# Nanobody mutations at the surface of a bacterial aldoketomutase

The target is a bacterial aldoketomutase: MKYLHTMVRITNIEDSLRFYRDGLGLEEVRRSENEKGRYTLIFLRAPGDEGGEVELTYNWDPETYGGGRNFGHLAYRVKDIYALCAHLQGMGVTINRPPRDGHMAFVRSPDGISIELIQDGRLDPQEPWASMPNTGSW

The starting nanobody, numbered sequentially along its chain, is: QVQLQESGGGLVQAGGSLRLSCAVSGIDVRYMQIYWYRQAPGKQRELVAIIRIGGEISYADSAKGRFTISRDNTKNTVYLQMDNLKPEDTAVYYCNAERGISDYWGQGTQVTVSS

This is the structural model for those sequences.
């Protein structure tokens, strides 16, 4: 048995690629369209990772998606959580849980998918992150 | 119901010591990340110390070498030992307990350091 990917649905390809690729730094590894099924699939992976893809499914016919309470989040280990959070914040992404401890942060995709960012190794707490409030529901 | 109650604040002369307590009810402190923050009049709230779920500790630069955070799991209580206090340490001190999206705050305890 081998883990392949987790799929999430998206409503806009450009908005999602701005978040996942330009924001998080994931790489597009393949893409396909199915005209009969009327969808586009985009597969992304962290640089240098040999597995663990996220599948972005864009249904061509407009849909509204809800999150519910059952699905949690995707998680990525990151090289520098402060630099990444500053980059995301500069792009207009809300940092729902700032890296107050230098270890972990939460953001959301344009479609509301929760993303956990976990610092590789240890960083000391730094302002302004250490005193930045948590926002949104937990 | 999770509740945090700070205590141990008061008036102390410069060079003195205080021990603050954060008594936690409604959840086990072993499964919470605990922060101490302080806020002086007219200033923004600032981090003082962290004890993480695994017991790992970090200090802000202003606290290093003078303050010690600790946890007593049997009393479900977190402490901040403050030594060699300075007038600049005058503030309301808050404990904060975090786990996942849950984020709980105490009401604070006043520390006043006279010169």
């Amino acid at each position: 048995m081998k883990y392949l990917h987790t799929m999430v649905r998206i409503t806009n390809i450009e908005d999602s690629l701005r978040f996942y690729r330009d924001g998080l730094g994931l790489e597009e590894v393949r893409r396909s369209e199915n005209e009969k099924g009327r969808y586009t699939l985009i597969f992304l992976r962290a640089p240098g990772d040999e597995g663990g893809e996220v599948e972005l499914t864009y249904n061509w016919d407009p849909e509204t998606y809800g999150g519910g309470r059952n699905f949690g989040h995707l998680a990525y280990r990151v090289k520098d959580i402060y630099a990444l959070c500053a980059h995301l914040q500069g792009m207009g992404v809300t940092i729902n849980r700032p890296p107050r401890d230098g270890h972990m942060a939460f953001v959301r995709s344009p479609d509301g998918i929760s993303i956990e960012l976990i610092q590789d190794g240890r960083l000391d707490p730094q302002e302004p992150w250490a005193s930045m409030p948590n926002t949104g529901s937990w | 119901q999770v509740q945090l109650q700070e205590s141990g604040g008061g008036l102390v002369q410069a060079g003195g010591s205080l021990r603050l307590s954060c008594a936690v009810s409604g959840i086990d402190v072993r499964y919470m990340q605990i922060y101490w923050y302080r806020q002086a009049p007219g200033k923004q709230r600032e981090l003082v110390a962290i004890i993480r779920i695994g017991g790992e500790i970090s200090y802000a630069d202003s606290a290093k070498g003078r303050f010690t955070i600790s946890r007593d799991n049997t009393k479900n209580t977190v402490y901040l030992q403050m030594d060699n206090l300075k007038p600049e340490d005058t503030a309301v001190y808050y404990c904060n307990a975090e786990r996942g999206i849950s984020d709980y705050w105490g009401q604070g305890t006043q520390v006043t350091v006279s010169s």

Nothing here is measured in a laboratory: every structure and every outcome is a computed prediction.

## Around the target's Arg97 and Arg100

Trial 1 applies Y35N, N96E and E98Y to the starting design, the initial incumbent. Binder Tyr35 hydrogen-bonds to target Arg97 and rests against Arg100, binder Asn96 hydrogen-bonds to Arg100, and binder Glu98 forms salt bridges with both arginines and a hydrogen bond with target Asn134. The variant's predicted binding is judged far worse. It has no reliable placement on the target, plausibly because the arginines lose several partners at once.

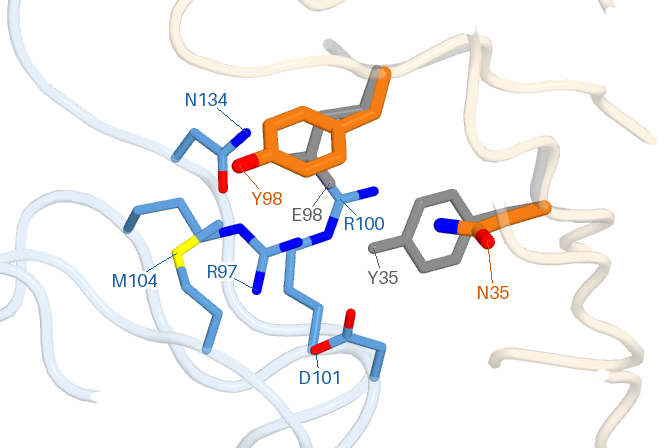
E98Y and Y35N are overlaid on the earlier pose near target Arg97 and Arg100, with old side chains gray, new ones orange and target residues blue. Each close-up shows one of several predicted models, with close polar atoms joined by dashes; only those that persist from model to model count as bonds in the text.

Trial 2 pairs E98Y with Q33I, replacing the same glutamate and a binder glutamine that hydrogen-bonds to target Asp101. With these in the sequence, predicted affinity is much lower, and the complex is again uncertain. Isoleucine's side chain cannot hydrogen-bond and tyrosine lacks the negative charge, so either could be responsible.

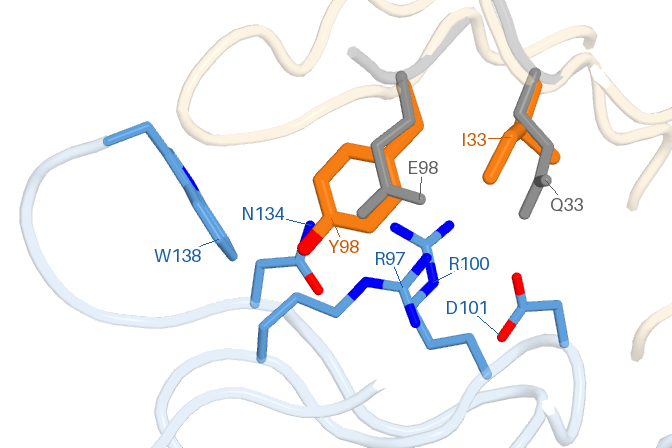
E98Y and Q33I are overlaid on the earlier pose beside target Arg97, Arg100 and Asp101.

Trial 3 introduces R52T and D103Y. Binder Arg52 hydrogen-bonds to the backbone of target Asp101, while binder Asp103 pairs with target Arg100 and hydrogen-bonds to Asn134. The modelled interaction suffers greatly, and no dependable pose emerges. Threonine may be too short to reach, and tyrosine cannot replace the salt bridge.

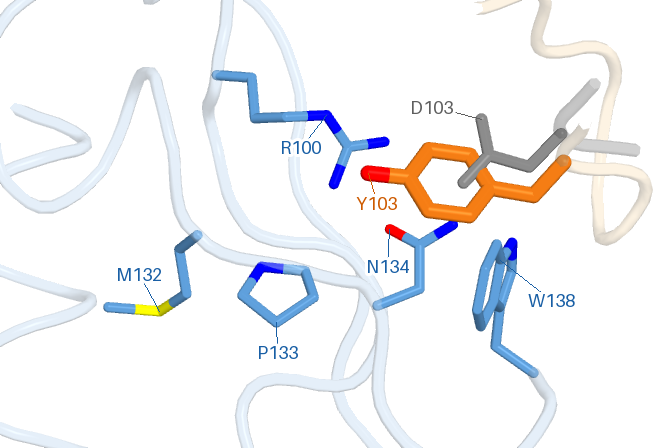
D103Y is shown with target Arg100, Asn134 and Trp138.

## CDR2 and the CDR3 loop

Trial 4 combines R52Y, S58A and I101L. Besides the backbone bond from binder Arg52, these affect Ser58, which lies against target Pro125, and Ile101, which contacts target Ser137 and Trp138. Under these mutations, predicted binding is better, and the variant becomes the incumbent.

The new Tyr52 keeps the backbone bond and also packs against target Asp101 and Arg122. Ala58 stays on Pro125, and Leu101 contacts target Phe106 and Trp138. Improved packing and the removal of a positive charge near Arg122 may both help, though no mutation is tested alone. The gain comes despite a few lost contacts, including binder Glu98's bond to target Asn134, and despite Glu98 now lying near the like-charged target Asp101.

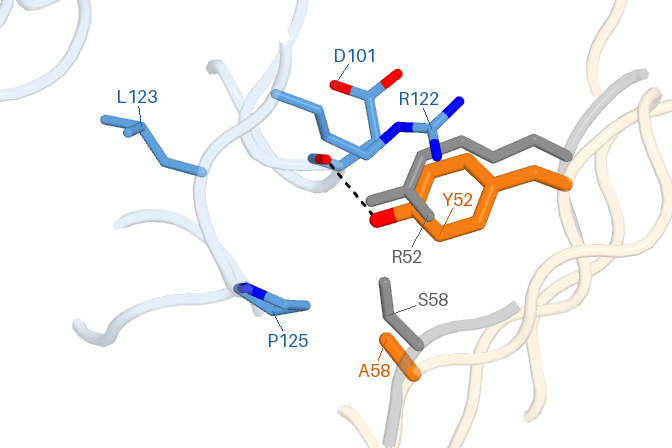
R52Y and S58A are shown with target Asp101, Arg122 and Pro125.

Trial 5 makes Q33Y and Y52N, altering two binder residues that hydrogen-bond to target Asp101, the second of which also touches Arg122. For this variant, predicted binding deteriorates sharply, with no credible docking. Asparagine probably cannot cover the ring's contacts, while tyrosine may crowd position 33.

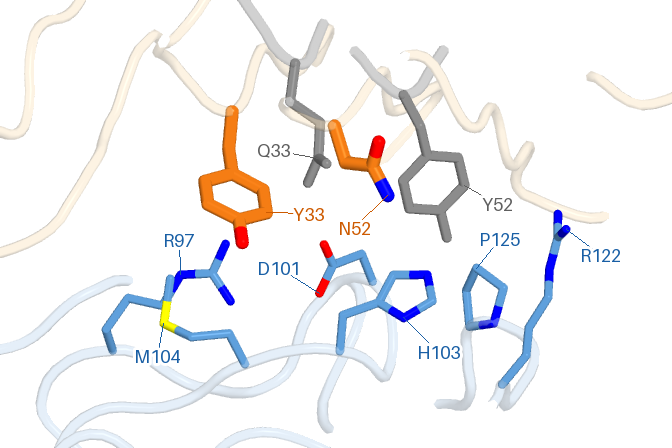
Q33Y and Y52N are shown with target Arg97, Asp101 and Arg122.

Trial 6 tests L101W and D103S, replacing the leucine on target Phe106 and Trp138 and the aspartate on target Arg100 and Asn134. Computed binding worsens greatly, and the binder's position is unresolved. The missing charge is a plausible cause, although tryptophan's bulk could contribute.

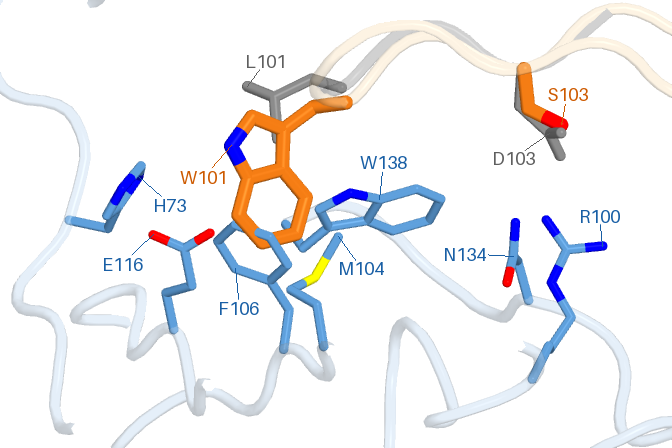
L101W and D103S are overlaid on the earlier pose near target Arg100, Phe106 and Trp138.

Trial 7 brings G54D and E56D to CDR2. Binder Gly54 has no stable contact, whereas Glu56 forms a salt bridge with target Arg122. Against the incumbent, predicted binding is judged better, and both mutations are carried forward. Each aspartate now pairs with Arg122. The arginine's broad guanidinium group can engage two carboxylates, and the added bridge is a likely explanation, though the mutations are not separated.

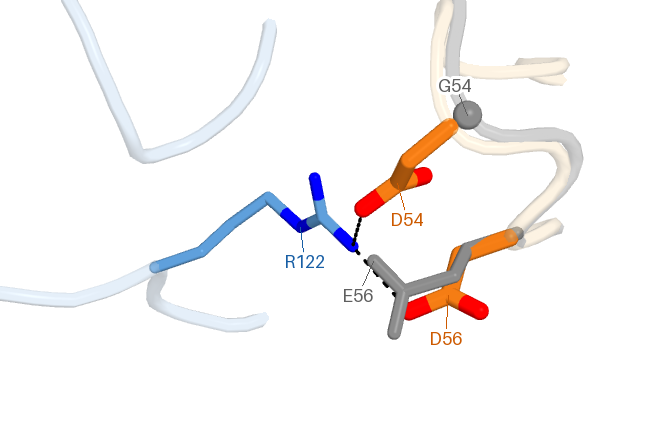
E56D and G54D are shown with target Arg122.

Trial 8 comprises D54W, L101W and D103Y, replacing aspartates paired with target Arg122 and Arg100 and the leucine on target Phe106 and Trp138. Once they are present, expected affinity is much lower. All three rings find contacts: Trp54 with target His103, Trp101 with Ser137 and Trp138, and Tyr103 with Arg100. However, both salt bridges disappear, binder Tyr35 and Tyr37 lose hold of Arg100, and binder Tyr52 leaves Arg122. Aromatic packing appears a poor substitute for these charge pairs.

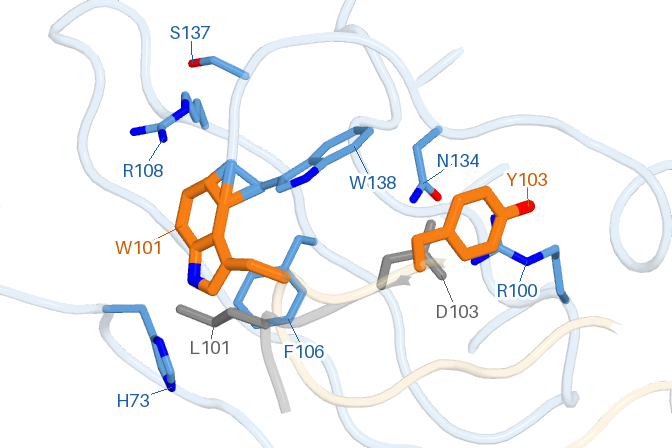
L101W and D103Y are shown with target Arg100, Phe106, Ser137 and Trp138.

Trial 9 joins Y52N with D56Q. Binder Tyr52 spans target Asp101 and Arg122, and binder Asp56 pairs with Arg122. The predicted interaction suffers heavily. Asn52 makes no lasting contact, while Gln56 touches and hydrogen-bonds to Arg122 without a complementary charge. Together with trials 3 and 5, this suggests that short side chains at position 52 lack the necessary reach.

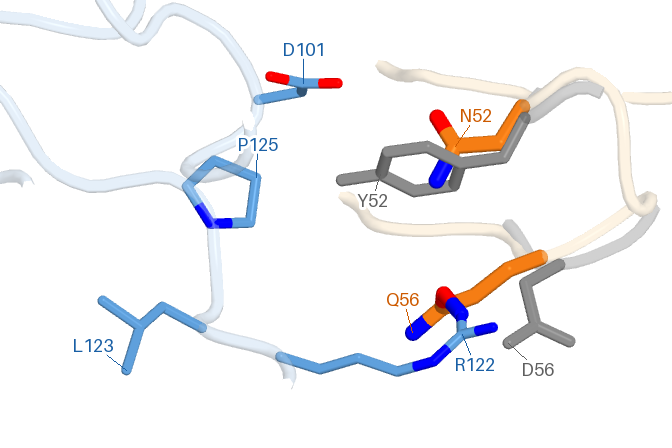
Y52N and D56Q are shown with target Asp101, Arg122 and Pro125.

## Binder Tyr35 and the salt bridges

Trial 10 introduces Y35E, D56E and E98W. Binder Tyr35 bonds to target Arg97 and packs against Arg100 and Asp101, binder Asp56 pairs with Arg122, and binder Glu98 bridges Arg97 and Arg100. Under these mutations, modelled binding is far worse, and no convincing complex forms. Earlier incumbents tolerate Glu56, so suspicion falls on the other two mutations. An acid at position 35 apparently cannot make up for losing both the tyrosine and Glu98.

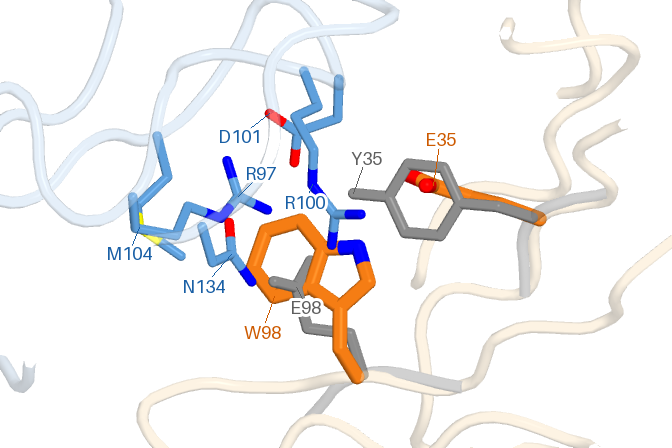
E98W and Y35E are overlaid on the earlier pose beside target Arg97, Arg100 and Asp101.

Trial 11 combines Y35F, L101K and D103A, changing that same tyrosine, the leucine on target Phe106 and Trp138, and the aspartate on target Arg100 and Asn134. For this variant, binding is predicted to deteriorate. Phe35 preserves the packing but lacks the hydroxyl that bonds to target Arg97. Lys101 keeps both aromatic contacts and adds a hydrogen bond to Trp138's backbone, while Ala103 only grazes Asn134. Binder Glu98 regains its bond to Asn134, but the gains seem insufficient to offset the lost hydroxyl and salt bridge.

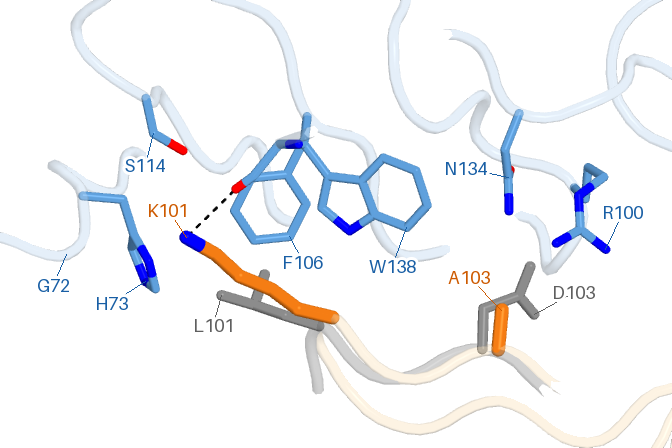
L101K and D103A are shown with target Arg100, Phe106, Asn134 and Trp138.

Trial 12 makes Y35M and D54F, removing the binder's tyrosine on target Arg97, Arg100 and Asp101 and one acidic partner of target Arg122. Predicted binding worsens severely, leaving the pose in doubt. Both replacements are nonpolar, which probably suits this charged surface poorly.

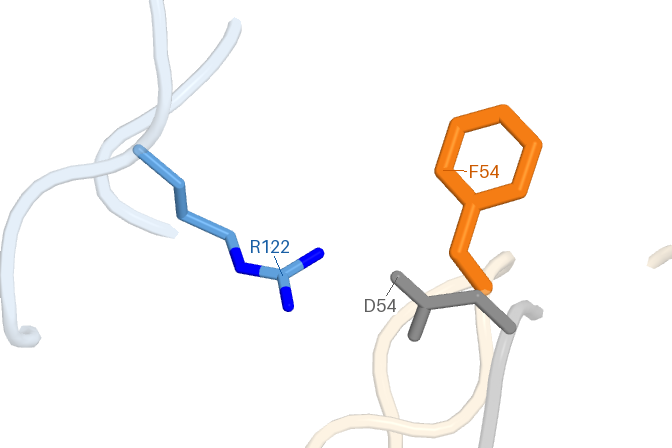
D54F is overlaid on the earlier pose next to target Arg122.

Trial 13 pairs A58T with D103A. Binder Ala58 touches target Pro125, and binder Asp103 engages target Arg100 and Asn134. The variant's computed binding is judged far worse. Thr58 still contacts Pro125, but Ala103 merely brushes Asn134, and binder Asn96 also loses its bond to Arg100. Weakened support for that arginine is the likeliest cause. Since D103A accompanies a smaller loss in trial 11, the other mutations appear to matter too.

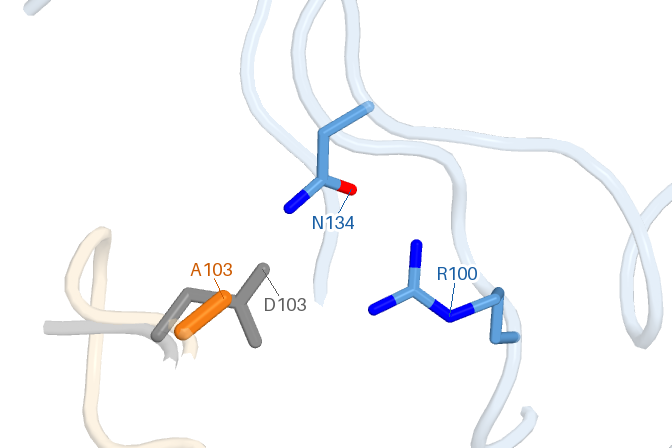
D103A is shown with target Arg100 and Asn134.

Trial 14 applies Y35G and D103S, replacing two binder residues that both contact target Arg100. With them, predicted affinity is much lower, and the binder has no trustworthy placement. Glycine removes the ring and hydroxyl while serine removes the charge, probably leaving the target's arginines short of partners.

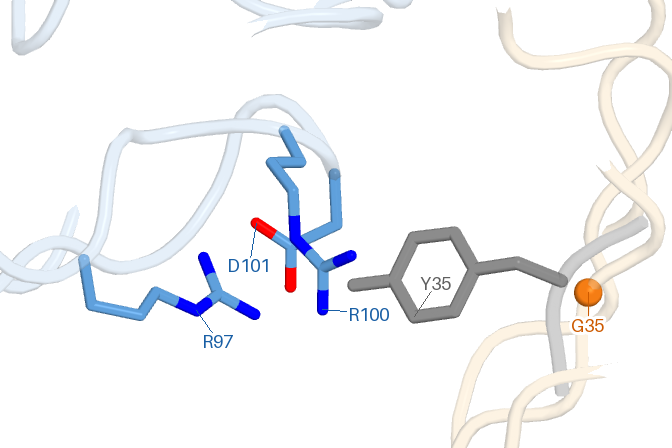
Y35G is overlaid on the earlier pose near target Arg97, Arg100 and Asp101.

## The margins of the interface

Trial 15 introduces Y31D and I34S in CDR1, where neither original residue touches the target consistently. The predicted interaction benefits, and this variant becomes the incumbent. The new residues make no stable contacts either, so the contacts do not explain the gain.

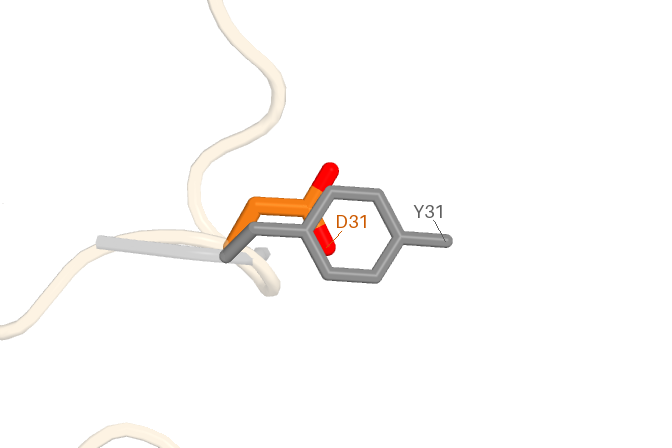
Y31D is shown, with no target residue close enough to draw.

Trial 16 tests D31L and S102D, again at binder positions without persistent target contacts. Under these mutations, predicted binding is essentially unaffected, and the incumbent stays. Neither replacement engages the target, and the result suggests that aspartate is not essential at position 31.

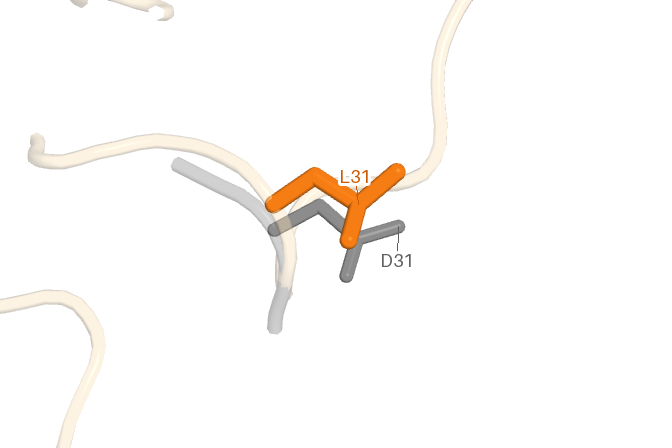
D31L is shown without any nearby target residue.

## What the target asks of a binder

The best design is that of trial 15, carrying Y31D, I34S, R52Y, G54D, E56D, S58A and I101L. It has a confidently modelled interface and far better predicted binding than the start.

Its sequence is: QVQLQESGGGLVQAGGSLRLSCAVSGIDVRDMQSYWYRQAPGKQRELVAIIYIDGDIAYADSAKGRFTISRDNTKNTVYLQMDNLKPEDTAVYYCNAERGLSDYWGQGTQVTVSS

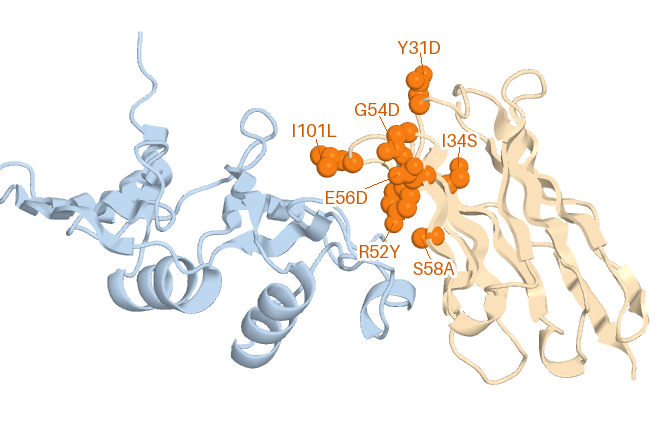
The final complex shows the target in pale blue, the binder in pale orange and side chains that differ from the start as orange spheres.

The predictions favor a binder that surrounds the target's arginines with acids and hydrogen-bonding groups. Target Arg97 and Arg100 are served by binder Glu98 and Tyr35, with Asp103, Asn96 and Tyr37 also holding Arg100. Target Arg122 is served by aspartates at binder positions 54 and 56. Target Asp101 takes hydrogen bonds from binder Gln33 and from a long side chain at 52, preferably tyrosine.

Modest nonpolar side chains complete the favored surface: binder Leu47, Ile50 and Ala58 around target Pro125, and binder Leu101 against target Phe106 and Trp138.

The predictions argue against neutralizing the interface acids, replacing Tyr35, shortening position 52, or exchanging salt bridges for bulky rings. Because every trial changes several residues, these preferences rest on recurring patterns rather than isolated effects.